User: The target is a DUF4258 domain-containing protein from unclassified Euryarchaeota.

Target sequence: MLPFDIDEISIDVSKHFRNTWMRKWNWDQFDLREALREAYRVSRLGGMKWEVFVRKHGGKKLVIVYDAQTEEVFVITGAEG

Starting minibinder: MNELKEALKELEELKDKFPKKYRIFIKVLIEEIEEVLNKDPTKEELEEKIEILYAIEDFMKEKGSSKEAIKLAKKVIELFKELKKEKN

Predicted starting complex, target first:
């Protein structure tokens, strides 16, 4: 499971993720937070990097960075599947 | 690889000079370099790393990081792109 409280965590998104993936998927910030709640697979890629697989109108993958010291999540990029 | 080690040293020095909330982006750059230095990545792994580096550069620009930090991030991106070319 993800190492943070999805409802309380500060989430920021890269310009790339916002303009490419969120626009393509027609997601706003509430959709993103909802997608994280529906994560069916989570893998730690190393360091602060995580791979999160979600099911929201099809399978999607998110790559995030989580900073436990500041309790912030940064969404780096996405992919289909 | 000597250029990556130099970039790593510069990033380590820069990390402690900046406010704590901006250090995360520098830490990610450092981690990506260390992973390359410790294990020779595949071309596909480098492509993923380059995507991460571009996103970090964008965050640094949006958050108003110093021109010095952004220039170093760009240098790391170019070094990773050169490594990717060598695998073709």
């Amino acid at each position: 499971m993800l190492p943070f409280d999805i409802d309380e965590i500060s989430i920021d998104v890269s310009k790339h993720f916002r303009n490419t993936w969120m626009r393509k998927w027609n997601w706003d910030q509430f959709d993103l937070r909802e997608a994280l709640r529906e994560a069916y697979r989570v893998s730690r890629l190393g360091g602060m990097k995580w791979e999160v697989f979600v099911r929201k109108h099809g399978g999607k993958k998110l790559v995030i960075v989580y900073d436990a010291q500041t309790e912030e999540v940064f969404v780096i990029t996405g992919a289909e599947g | 690889m000597n250029e990556l080690k130099e970039a790593l040293k510069e990033l380590e020095e820069l990390k402690d000079k900046f406010p704590k909330k901006y250090r995360i982006f520098i830490k990610v750059l450092i981690e990506e370099i260390e992973e390359v230095l410790n294990k020779d990545p595949t071309k596909e792994e480098l492509e993923e790393k380059i995507e991460i580096l571009y996103a970090i550069e964008d965050f640094m620009k949006e958050k108003g990081s110093s021109k010095e930090a952004i220039k170093l991030a760009k240098k790391v991106i170019e070094l990773f792109k050169e490594l990717k070319k060598e695998k073709n």

Model: All structures and binding outcomes here are computed, not measured.

User: The binder's A55, in helix 3, rests against the target's I76. What would you expect from A55G?

Model: Expect stronger binding, probably, so this mutant becomes the parent. G55 only grazes the target's S14, H16 and I76, but the binder's E51 gains a hydrogen bond to target H16. Removing the methyl group may let the helix settle closer.

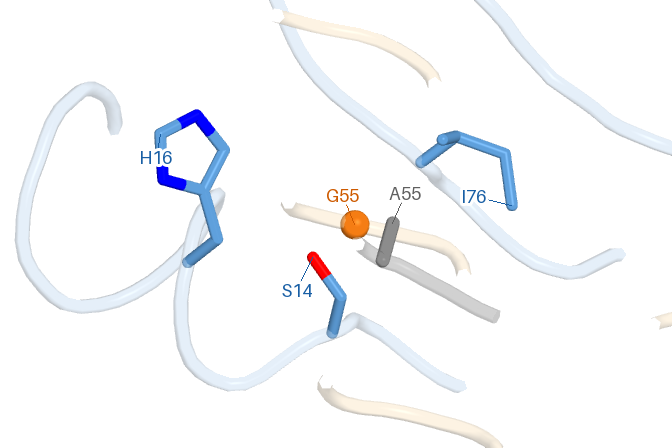
A55G beside target S14, H16 and I76, with the old side chain gray, the new one orange and target residues blue. Here and below, any dashes link polar atoms that lie close in one sampled model; some don't hold up in repeat predictions, and the text doesn't count them.

User: Binder Y54 lies against target H16. Would Y54S be a stronger or a weaker candidate?

Model: Weaker, the prediction suggests. Serine hardly reaches H16, and binder E51 loses a hydrogen bond to target W21. The small side chain probably leaves the histidine poorly covered.

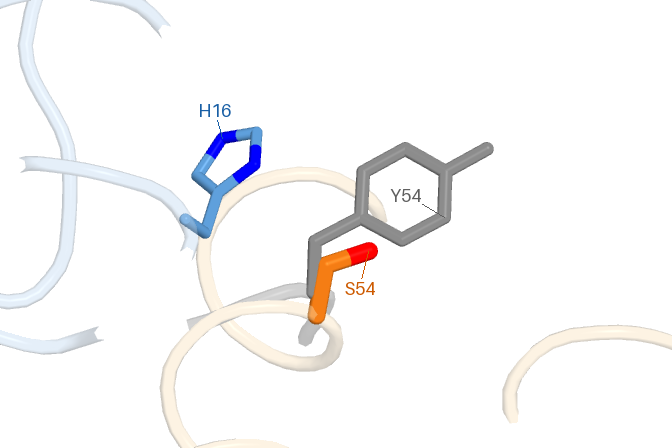
Y54S beside target H16.

User: Suppose Y54I replaces that same tyrosine on target H16. What happens?

Model: Probably little change in predicted binding, and the parent stays. Isoleucine still packs against H16, suggesting that nonpolar bulk matters more here than an aromatic ring.

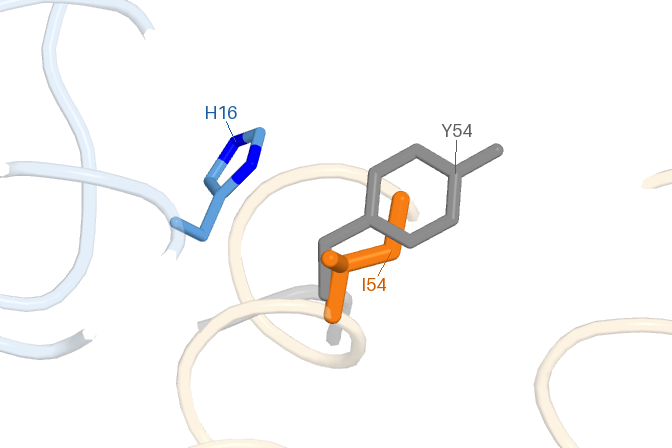
Y54I beside target H16.

User: Binder K20, in helix 2, has no lasting target contact. What would you expect from K20R?

Model: Expect tighter binding, and this is the new parent. R20 forms a salt bridge with target D67 and both hydrogen-bonds to and packs against target Q69, though binder I24 loses some packing. Arginine's broad guanidinium group likely engages these neighbors better than lysine's amine.

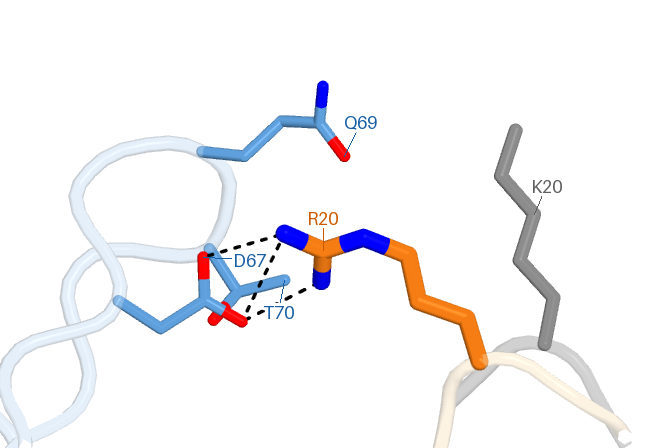
K20R near target D67, Q69 and T70.

User: With binder R20 holding target D67 and Q69, would R20P be stronger or weaker?

Model: Much weaker, by the prediction. Proline keeps neither contact, and binder I24's return to target V65 and D67 evidently does not compensate. Proline may also disturb the local backbone.

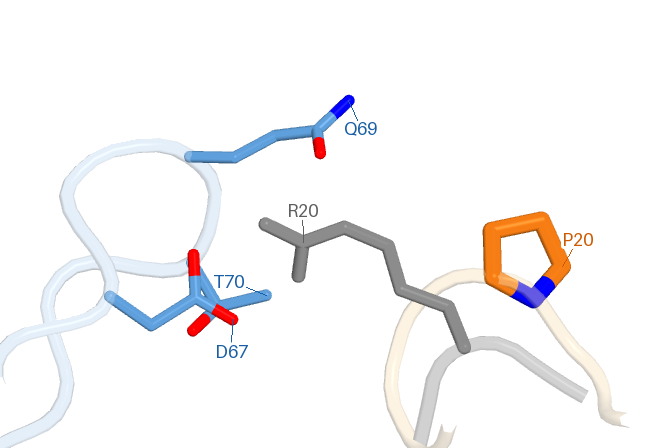
R20P near target D67, Q69 and T70.

User: Suppose E31Y, E51M, I56L and E62Y go in together. Binder E31 skims target G46, G47 and K49, E51 hydrogen-bonds to target H16, W21 and T77, I56 packs against target I76, and E62 sits near the like-charged target D12.

Model: Predicted binding falls sharply. Y31 settles on the glycines, but M51, L56 and Y62 make only glancing contacts, and binder R20 loses its salt bridge. Methionine cannot replace glutamate's hydrogen bonds, a plausible cause, though no mutation is isolated.

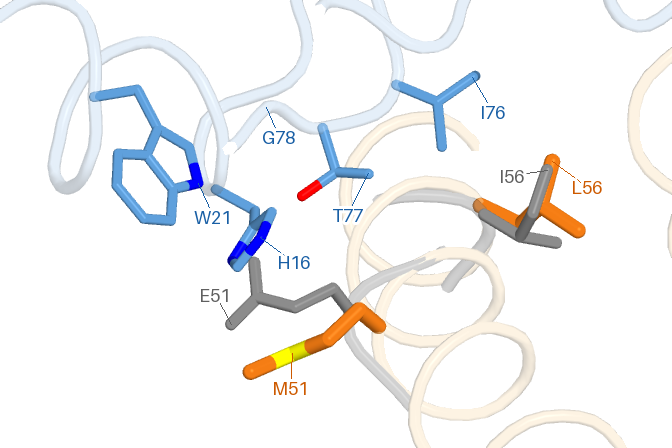
E51M and I56L near target H16, W21, I76 and T77.

User: What would you expect from E32I, E51A, I52V and K63A? Binder E32 and K63 form salt bridges with target K49 and D12 respectively, E51 has its hydrogen bonds, and I52 packs against target V63 and I76.

Model: Expect far weaker binding. Both bridges and the hydrogen bonds vanish, V52 keeps only I76, and binder R20 lets go too. The combined loss of polar contacts is the likely cost.

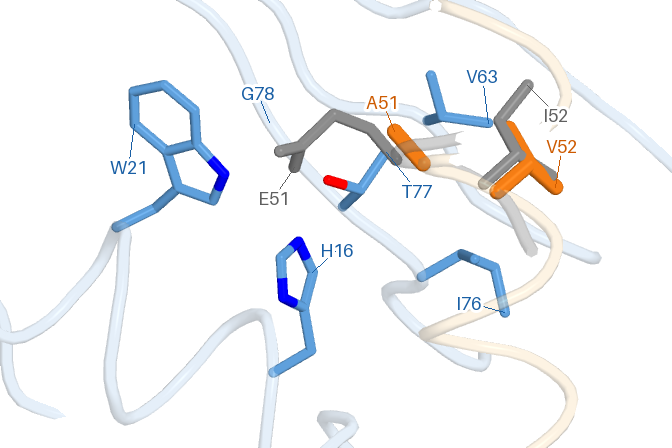
E51A and I52V near target H16, W21, V63, I76 and T77.

User: Binder F59 spans target D12, V13, S14, F74 and I76. Would F59L be stronger or weaker?

Model: Much weaker, it seems from the model. Leucine reaches only S14 and F74. A flat ring probably covers this sheet surface in a way a shorter, branched side chain cannot.

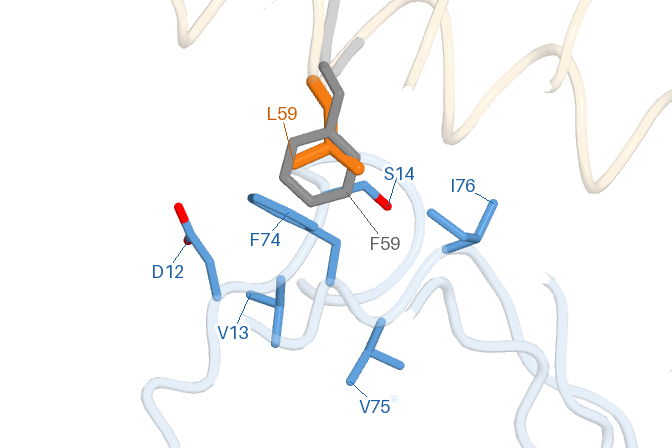
F59L near target D12, V13, S14, F74 and I76.

User: Suppose R20I, E51S, I52Y and Y54S are combined. In the parent, R20 holds target D67 and Q69, E51 bonds to target H16, W21 and T77, I52 meets target V63 and I76, and Y54 covers target H16.

Model: Binding is predicted to weaken greatly. Y52 adds packing on target K49 and V65, but I20 and S51 scarcely touch the target and S54 loses contact. Those losses probably outweigh any gain, and Y54S is already unfavorable alone.

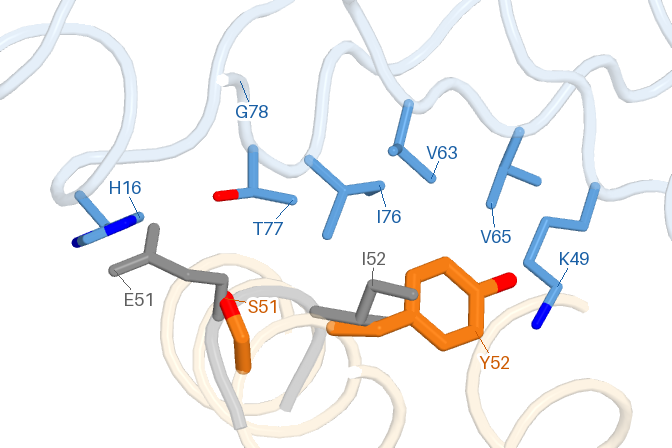
I52Y and E51S near target H16, K49, V63, V65, I76 and T77.

User: Binder I56 rests on target I76. What would you expect from I56W?

Model: Expect much weaker binding. Tryptophan adds contact with target V65 and F74, yet binder R20 loses target D67 and Q69. The large ring may wedge helix 2 out of position.

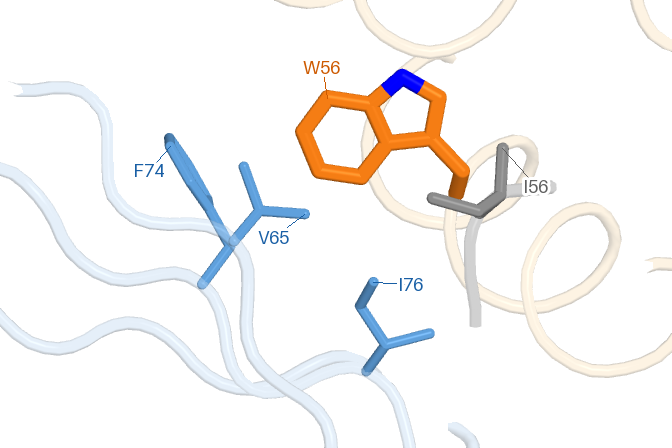
I56W near target V65, F74 and I76.

User: Would R23K, E32D, L53G and K63F together be stronger or weaker? Binder R23 and L53 have no stable target contacts, while E32 pairs with target K49 and K63 with target D12.

Model: Stronger, the prediction suggests, and all four enter the parent. D32 keeps its salt bridge, while K23 and G53 stay off the target. F63 trades the D12 bridge for packing on target F74, and binder K21 now meets F74 and forms a salt bridge with target E72. Covering F74 may help, but no single mutation can be credited.

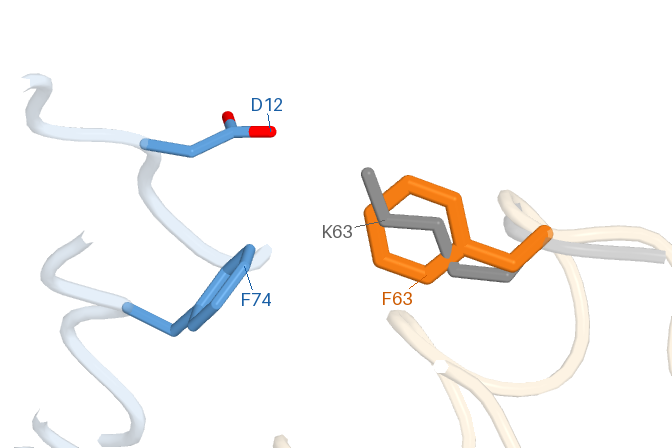
K63F near target D12 and F74.

User: Binder G55 grazes target S14, H16 and I76. Suppose G55Y is introduced?

Model: Predicted binding drops steeply. Tyrosine packs against target T77, but the binder shifts and its R20 loses its partners. With glycine also favored over alanine, there seems to be little room here.

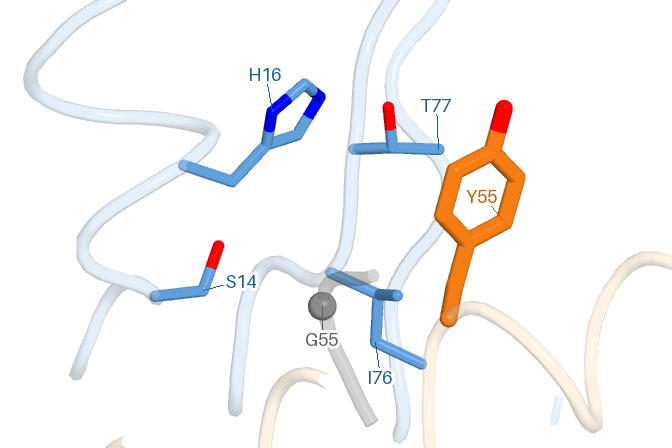
G55Y near target S14, H16, I76 and T77.

User: What would you expect from F59Q, replacing the ring that stretches from target D12, V13 and S14 to F74 and I76?

Model: Expect weaker binding, likely. Glutamine keeps only F74, and binder I56 slips off target I76. A polar amide is probably a poor cover for this largely nonpolar patch.

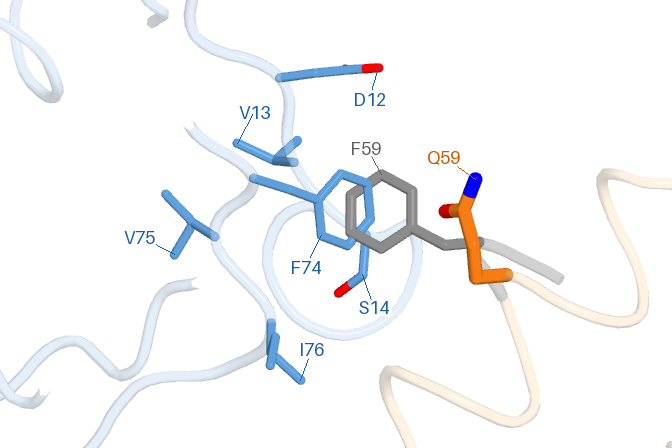
F59Q near target D12, V13, S14, F74 and I76.

User: Would I24L, D32K, D58N and F59T be stronger or weaker? Binder I24 touches target M48 and D67, D32 pairs with target K49, D58 meets target K15 and hydrogen-bonds to target H16's backbone, and F59 covers its patch.

Model: Far weaker in the prediction, with no reliable placement from which to read new contacts. Putting lysine opposite target K49 and removing the ring at 59 are plausible causes, but remain guesses.

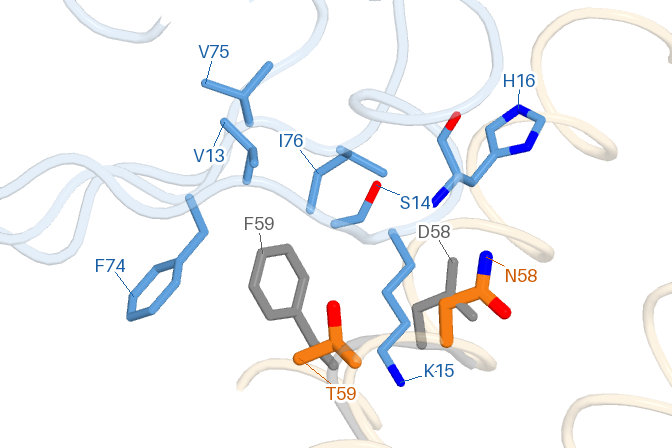
F59T and D58N, overlaid on the parent's pose, near target S14, K15, H16, F74 and I76.

User: Suppose R20W, E35D, Y54L and F59M are introduced. Binder R20 holds target D67 and Q69, E35 has no regular partner, Y54 covers target H16, and F59 spans its usual patch.

Model: Predicted binding weakens. L54 and M59 preserve their predecessors' contacts and D35 stays free, but W20 loses hold of the target. Losing arginine is a likely contributor, though methionine may not equal phenylalanine despite reaching the same residues.

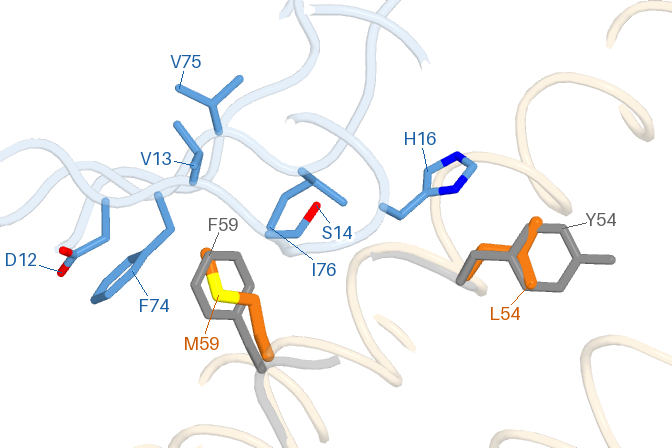
F59M and Y54L near target D12, S14, H16, F74 and I76.

User: Binder K27, in helix 2, makes no persistent target contact in the parent. What would you expect from K27Q?

Model: Expect roughly unchanged binding, so the parent stays. Glutamine also stays clear of the target, which probably makes the lost charge unimportant.

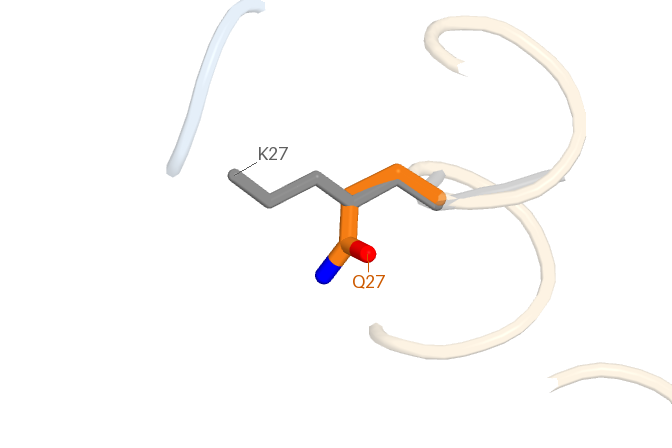
K27Q, with no target residue close enough to draw.

User: Binder Y22, also in helix 2, has no lasting target contact. Would Y22A be stronger or weaker?

Model: Stronger, by the prediction, and it is kept. Alanine has no target contact either, so the effect appears indirect and its cause is unclear. Binder F25 gains packing on target V65, V28 on target K49, and D58 hydrogen-bonds to target K15's backbone.

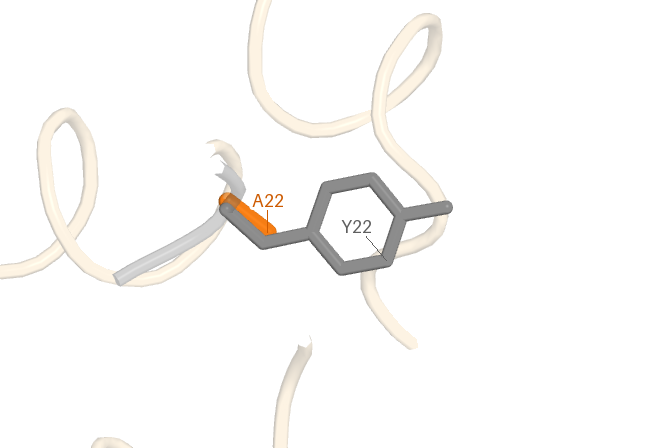
Y22A, with no target residue close enough to draw.

User: Which design is best overall, and what does this target want?

Model: The best carries K20R, Y22A, R23K, E32D, L53G, A55G and K63F. It is predicted to bind far better than the start, with a confidently modelled interface.

Final sequence: MNELKEALKELEELKDKFPRKAKIFIKVLIEDIEEVLNKDPTKEELEEKIEIGYGIEDFMKEFGSSKEAIKLAKKVIELFKELKKEKN

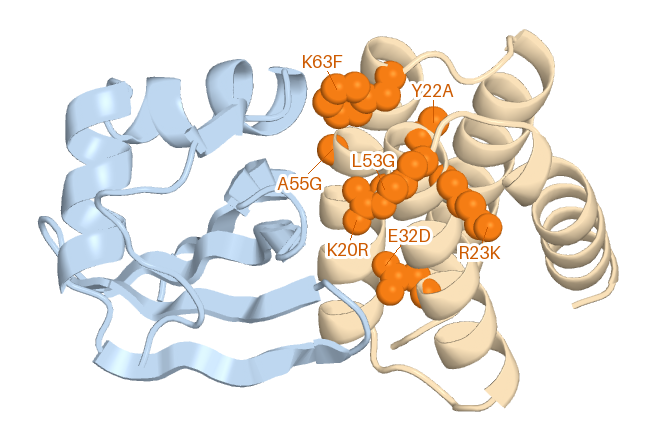
The final complex, with the target pale blue, the binder pale orange and side chains that differ from the start as orange spheres.

The predictions favor nonpolar cover for the target's sheet around V63, V65, F74 and I76, supplied by binder F25, I52, I56, F59 and F63. Phenylalanine is preferred at binder position 59, glycine at 55, and a bulky side chain at 54 against target H16.

Around this core, they favor binder R20 facing target D67 and Q69. The best design also has binder K21 paired with target E72, an acid at binder position 32 opposite target K49, binder E51 bonding to target H16, W21 and T77, and binder D58 bonding to the target's backbone, though none of these is changed alone.

The predictions argue against large rings at binder positions 55 and 56, shrinking 54 or 59, and trading away the polar contacts at 20 and 51.